# Designing a nanobody against a PqqD family protein

Our target was a PqqD family protein from Clostridia, possibly just one domain of it.

Target sequence: MKIKDGFYMTEIGSDYVIIAGTPEAKKLFGGMLRLNETGAFLWKKLIDGATEEKLAAALAAEYGVSSEVSAKDTADFLGTIRSAGFVEE

Starting nanobody, numbered sequentially like the target: DVQLVESGGGLVQPGGSLRLSCAASGRTSSSAVMGWFRQAPGKEREFVVAIGKHFTFSDAVSLEGRFTISRDNAKNTVYLQINSLRPEDTAVYYCASAESLGLGDMRRPGYWDYWGQGTLVTVSS

All structures and effects on binding here were computed with a model, and none was measured.

## 1. H54->Y

We began in the nanobody's CDR2, with H54->Y. The histidine hydrogen-bonded to the target's T38, lay against G39 and F77, and paired backbones with N36. This mutant was predicted to bind more tightly, so it became the parent sequence, the basis for further mutations. Tyrosine kept the backbone bond, rested on N36, T38, G39 and D73, and hydrogen-bonded to D73. Broader packing probably helped, although the binder's K53 and L101 lost some of theirs.

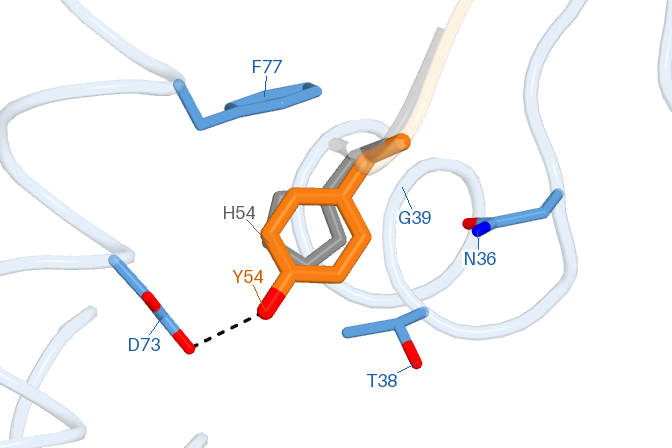
H54->Y beside target residues N36, T38, G39, D73 and F77, with the old side chain gray, the new one orange and the target's residues blue. Each close-up shows one of several predicted models, with close polar atoms joined by dashes; the text follows the consensus of the predictions, so the two can differ.

## 2. Y54->M and R107->T

Next, Y54->M replaced that tyrosine, while R107->T removed a CDR3 arginine that grazed the target's S83 and A84. Computed binding hardly moved, and the parent sequence stayed. Methionine lay against the target's T38, G39, L42, D73 and F77, while threonine found no lasting contact. Packing could apparently stand in for tyrosine's hydrogen bond.

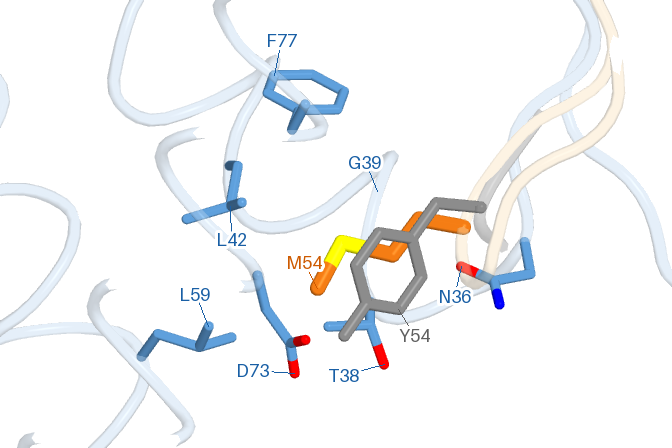
Y54->M among the target's N36, T38, G39, L42, L59, D73 and F77.

## 3. S31->D and S100->Y

Here we had S31->D in CDR1 and S100->Y in CDR3. Both serines brushed the target's D76, and S31 also skimmed K72. The mutant ranked level with the parent sequence and was set aside. The new tyrosine made no stable contact. The aspartate sat near the target's D73 and D76, where we might expect repulsion, yet no net cost appeared.

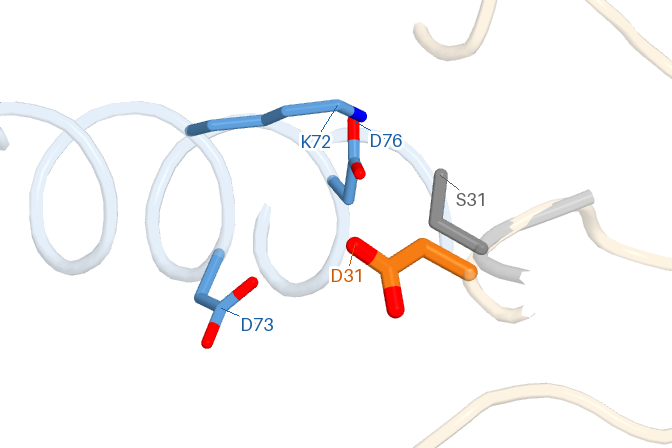
S31->D near the target's K72, D73 and D76.

## 4. K53->T, T56->M and G102->L

This mutant combined K53->T and T56->M in CDR2 with G102->L in CDR3. K53 formed a salt bridge with the target's D73, T56 paired backbones with R34, and G102 lightly touched A75, G79 and S83. Computed binding went down, and we kept the parent sequence. Methionine added packing on R34 and leucine found no partner, while threonine retained position 53's backbone bond to the target's N36 but lost the salt bridge. That loss was a plausible cause, though we could not separate the mutations.

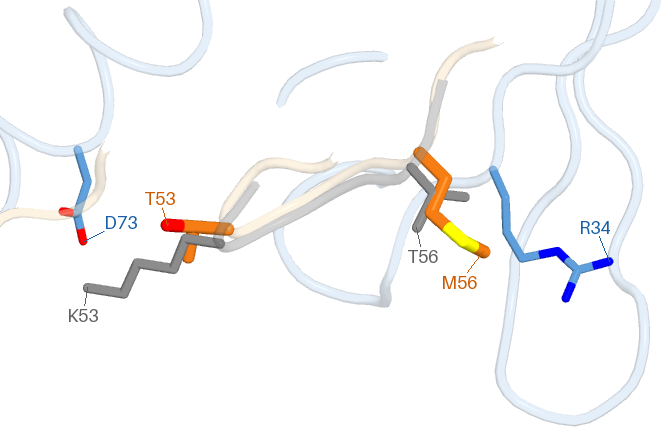
T56->M and K53->T with the target's R34 and D73.

## 5. F55->Y and S58->K

Staying in CDR2, we came to F55->Y and S58->K. The phenylalanine rested on the target's L33 and T80, and the serine paired backbones with M32. The ranking was essentially unchanged, and neither mutation was kept. Tyrosine added a hydrogen bond to T80, and lysine added packing on M32. Notice that extra contacts did not necessarily improve a prediction.

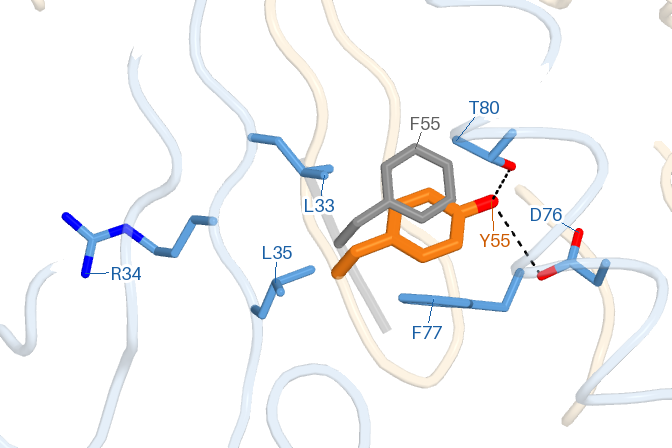
F55->Y beside the target's L33, R34, L35, D76, F77 and T80.

## 6. S100->D

S100->D acted alone, on the CDR3 serine at the fringe of the target's D76. Predicted binding stayed about the same, as did the parent sequence. The aspartate held no steady contact, which may explain why its charge was tolerated near an acidic surface.

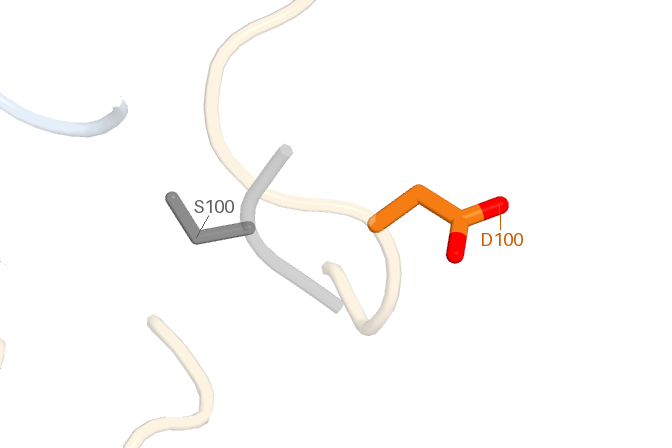
S100->D, with the old binder laid onto the new pose and no target residue close enough to draw.

## 7. F57->K

With F57->K we changed a CDR2 ring nestled against the target's F29, L33 and A84. The mutant ranked far lower and was dropped. It had no reliable docked position, so we could not read its contacts. Most likely, this greasy patch offered nothing to repay the cost of pulling a charged group out of water.

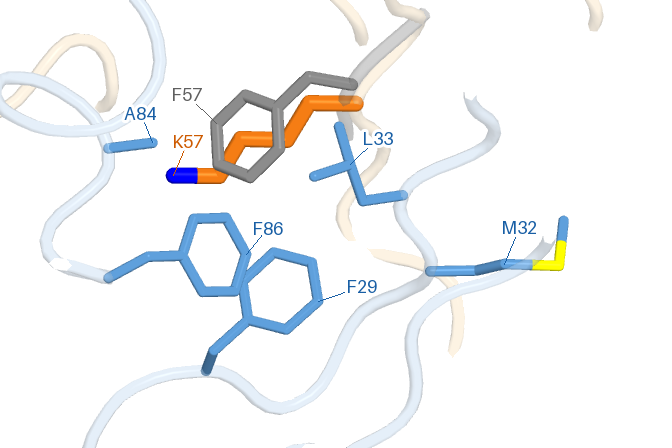
F57->K with the target's F29, M32, L33, A84 and F86.

## 8. S58->W

One residue along, S58->W replaced the serine whose backbone bonded to the target's M32. There was no real shift in computed binding, and the parent sequence stood. Tryptophan, like lysine earlier, preserved that bond and leaned on M32. This suggested that the position contributed mainly through its backbone.

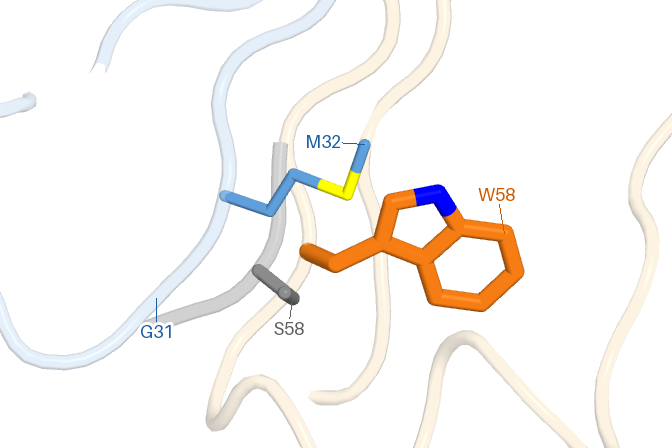
S58->W next to the target's G31 and M32.

## 9. F55->D and G102->H

F55->D exchanged the ring lying on the target's L33 and T80, and G102->H replaced the glycine near A75, G79 and S83. This mutant was predicted to bind much more weakly and was discarded. The model could not place it with confidence. A charge against nonpolar L33 was the likely problem, but histidine may also have crowded the CDR3 loop.

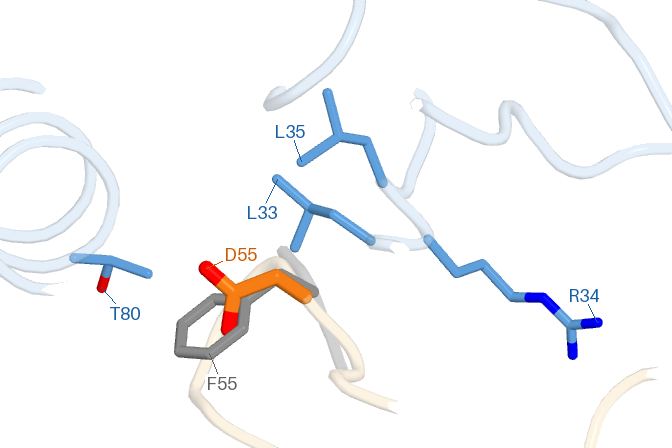
F55->D with the target's L33, R34, L35 and T80.

## 10. Y54->K and D59->S

Back in CDR2, Y54->K replaced the tyrosine on the target's N36, T38, G39 and D73, and D59->S changed an aspartate just reaching G30 and G31. The two together ranked alongside the parent sequence, which we retained. Serine only brushed G31. Lysine packed along the same site, reached the target's F77, hydrogen-bonded to T38 and formed a salt bridge with D73. Here the charge had a partner, which probably made it acceptable.

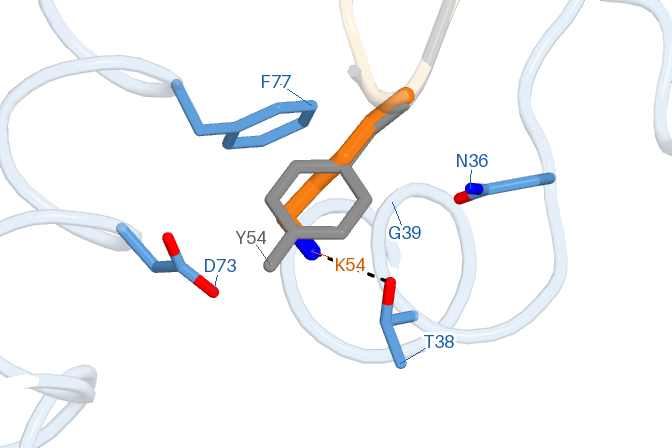
Y54->K among the target's N36, T38, G39, D73 and F77.

## 11. F55->L and F57->L

Now consider F55->L and F57->L together. The first ring sat on the target's L33 and T80, the second on F29, L33 and A84. Computed binding went up sharply, and this became the parent sequence. Both leucines kept their predecessors' contact with L33. Position 55 now also reached the target's F77, and position 57 traded A84 for F86. Elsewhere, the binder's S31 hydrogen-bonded to target D76, and its V33 settled on target T80. Smaller, branched side chains may have let the surfaces fit more closely, though neither leucine could be credited alone.

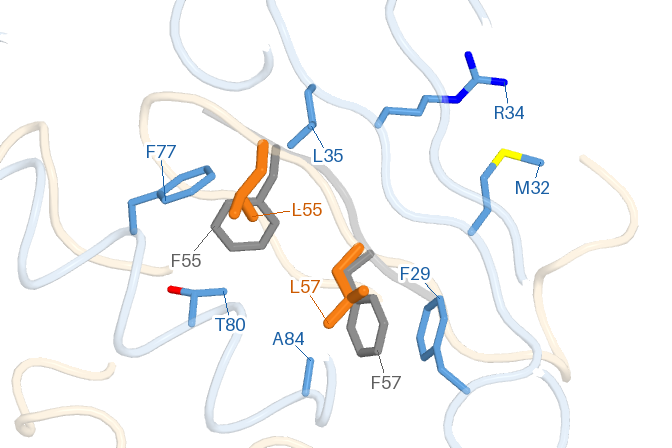
F57->L and F55->L against the target's F29, M32, R34, L35, F77, T80 and A84.

## 12. S31->R, T56->P and D105->H

S31->R, T56->P and D105->H involved all three CDRs. S31 hydrogen-bonded to the target's D76, T56 paired backbones with R34, and D105 grazed S83. The ranking fell a long way, and the parent sequence remained. No dependable complex emerged. Proline was the chief suspect, because it lacks a backbone NH and could disrupt pairing with the target's strand, but the other mutations may have contributed.

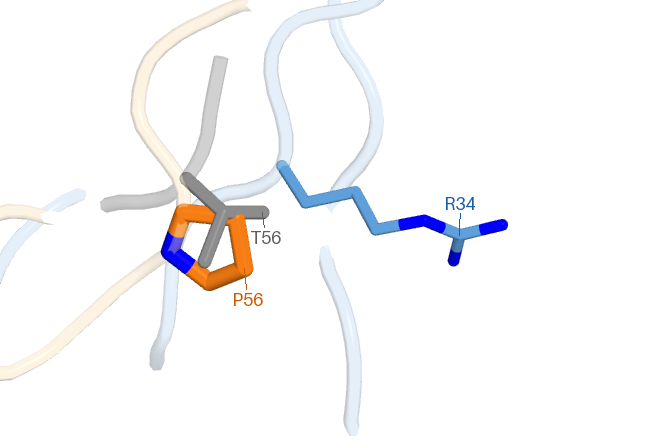
T56->P by the target's R34, with the mutant laid onto the earlier design's pose.

## 13. L101->Y

In CDR3, L101->Y replaced a leucine that only skimmed the target's G79. The mutant was predicted to bind about as well as the parent sequence and was not adopted. Tyrosine both packed against and hydrogen-bonded to the target's D76. The contacts did not explain why this brought no gain.

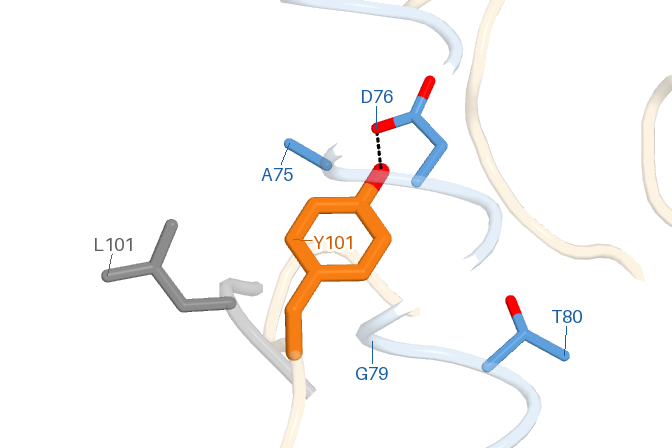
L101->Y near the target's A75, D76, G79 and T80.

## 14. A32->K, M106->S and Y111->Q

Then came A32->K in CDR1, with M106->S and Y111->Q in CDR3. A32 brushed the target's D76, M106 covered T80, S83 and A84, and Y111 packed on and hydrogen-bonded to S83. Computed binding dropped steeply, so none was carried forward. Lysine just reached the target's K72, serine hydrogen-bonded to S83 without methionine's packing, and glutamine made no lasting contact. Uncovering this helix probably hurt, although blame could not be assigned to one mutation.

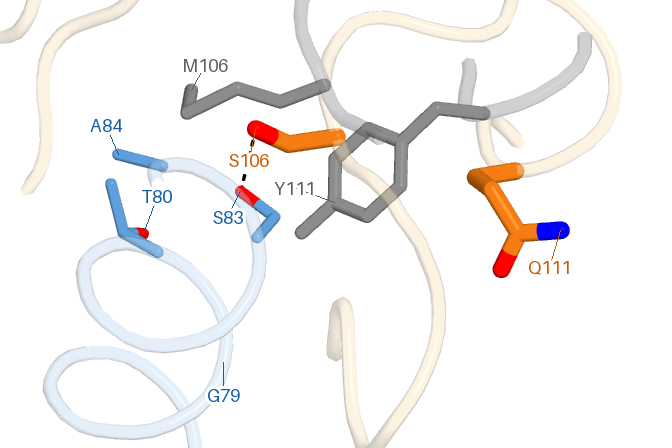
M106->S and Y111->Q by the target's G79, T80, S83 and A84.

## 15. Y54->L

We returned to CDR2 with Y54->L. By now the tyrosine touched the target's N36, T38, G39, L42, D73 and F77, and still hydrogen-bonded to D73. The mutant ranked neither clearly higher nor lower, leaving the parent sequence in place. Leucine gave up L42 and D73 but kept the other contacts, suggesting that neither a ring nor a hydroxyl was essential.

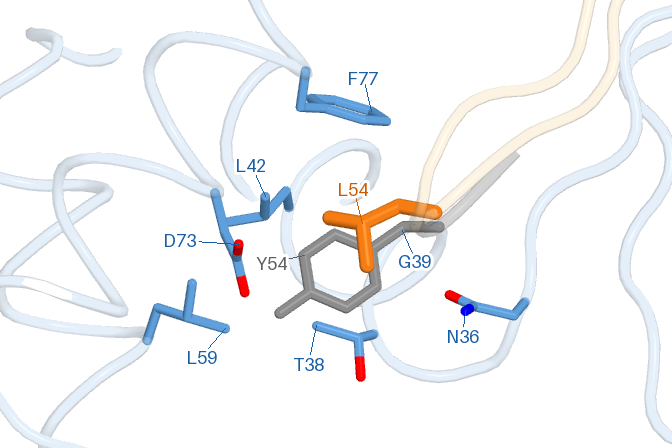
Y54->L among the target's N36, T38, G39, L42, L59, D73 and F77.

## 16. S31->D and G102->L

Two earlier mutations, S31->D and G102->L, now appeared together. S31 was hydrogen-bonded to the target's D76, and G102 lay loosely by G79, R82 and S83. This mutant was predicted to bind more weakly and was left behind. Aspartate lost the hydrogen bond and approached the like charge of the target's D73, while leucine again found no partner. Unlike in mutant 3, serine had a bond to lose, but leucine could equally have been responsible.

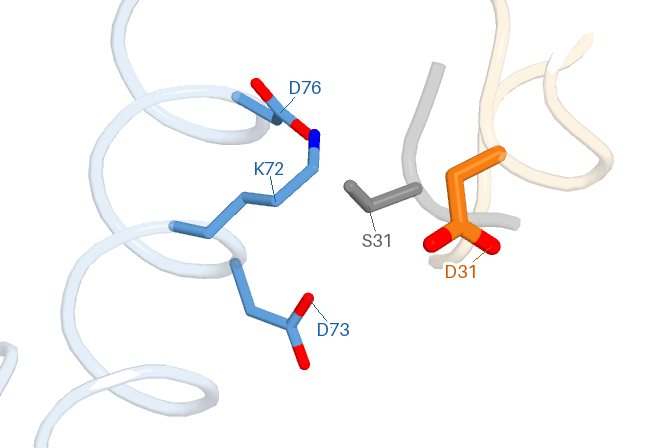
S31->D close to the target's K72, D73 and D76.

## 17. Y54->F, L101->N and G102->S

Y54->F removed the CDR2 hydroxyl bonded to the target's D73. With it came L101->N and G102->S, at CDR3 residues that both grazed the target's G79. The mutant ranked higher and became the parent sequence. Phenylalanine packed on the target's N36, T38, D73 and F77, asparagine had no stable contact, and position 102 gained a hydrogen bond to S83 involving the backbone. The binder's S100 also engaged target D76, and its L55 shifted from target F77 to I81. Better seating of CDR3 may have helped, though no mutation was tested alone.

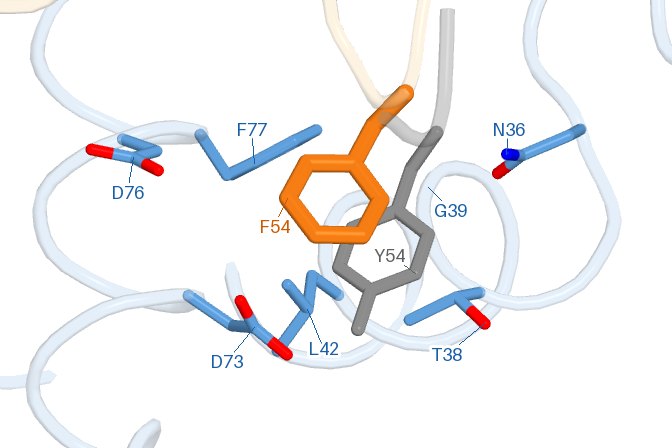
Y54->F among the target's N36, T38, G39, L42, D73, D76 and F77.

## 18. L57->A

L57->A shortened the CDR2 leucine lying against the target's F29, L33, A84 and F86. Predicted binding was far weaker, and the parent sequence was kept. Alanine scarcely reached F29, M32 and L33, and the binder's S102 and G104 lost their bonds to target S83. It was presumably too small to fill the patch, so nonpolar character alone was not enough.

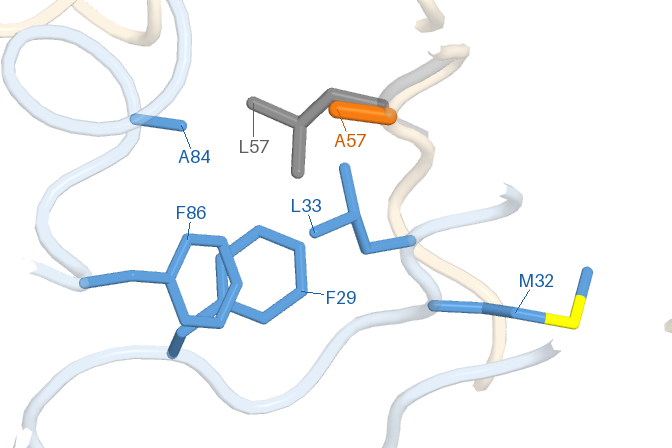
L57->A with the target's F29, M32, L33, A84 and F86.

## 19. S100->R

S100->R changed the CDR3 serine that now packed on and hydrogen-bonded to the target's D76. Computed binding went down, and the mutation was not kept. Despite its complementary charge, arginine formed no steady contact, and the binder's S102 lost its bond to target S83. Earlier replacements had perhaps been harmless because serine then hardly touched the target.

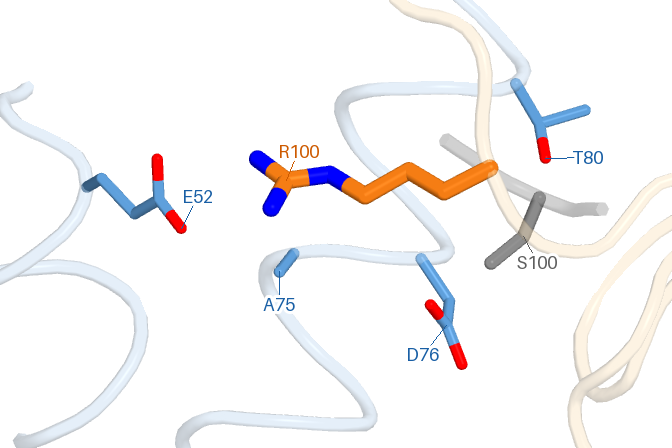
S100->R near the target's E52, A75, D76 and T80.

## What the predictions favored

The best design was mutant 17, which ranked far higher than the start and had a confidently predicted interface. Overall, it carried H54->F, F55->L, F57->L, L101->N and G102->S.

Final sequence: DVQLVESGGGLVQPGGSLRLSCAASGRTSSSAVMGWFRQAPGKEREFVVAIGKFLTLSDAVSLEGRFTISRDNAKNTVYLQINSLRPEDTAVYYCASAESNSLGDMRRPGYWDYWGQGTLVTVSS

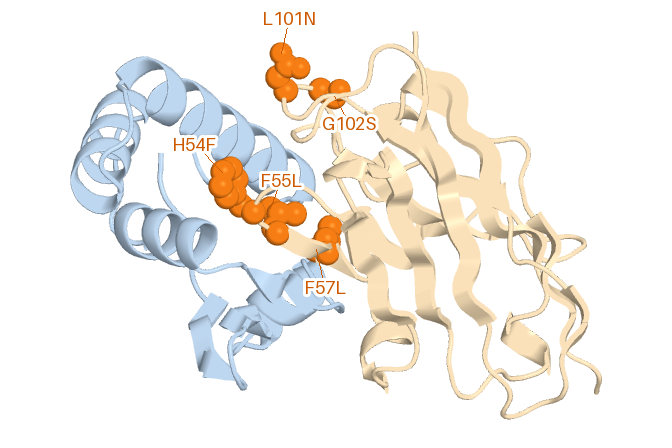
The final complex, with the target pale blue, the binder pale orange and side chains that differ from the start as orange spheres.

So what did this target want? The predictions favored a CDR2 running along its strand, with binder positions 54, 56 and 58 pairing backbones with target N36, R34 and M32. Between these, they favored leucines at 55 and 57, covering the target's F29, L33, T80, I81, A84 and F86. Position 54 accepted varied side chains that packed around target T38, with phenylalanine in the best design, and position 58 was also permissive.

Around that core, the favored design kept K53 opposite target D73, serines at 31 and 100 bonding to target K72 and D76, and a small residue at 102. Its M106 and Y111 covered the helix around target S83.

The clearest things to avoid were a charge or a tiny side chain at binder position 57. With less certainty, since these mutations came in groups, the predictions also argued against aspartate at 55, proline at 56, bulk at 102, and giving up K53 or the large side chains at 106 and 111.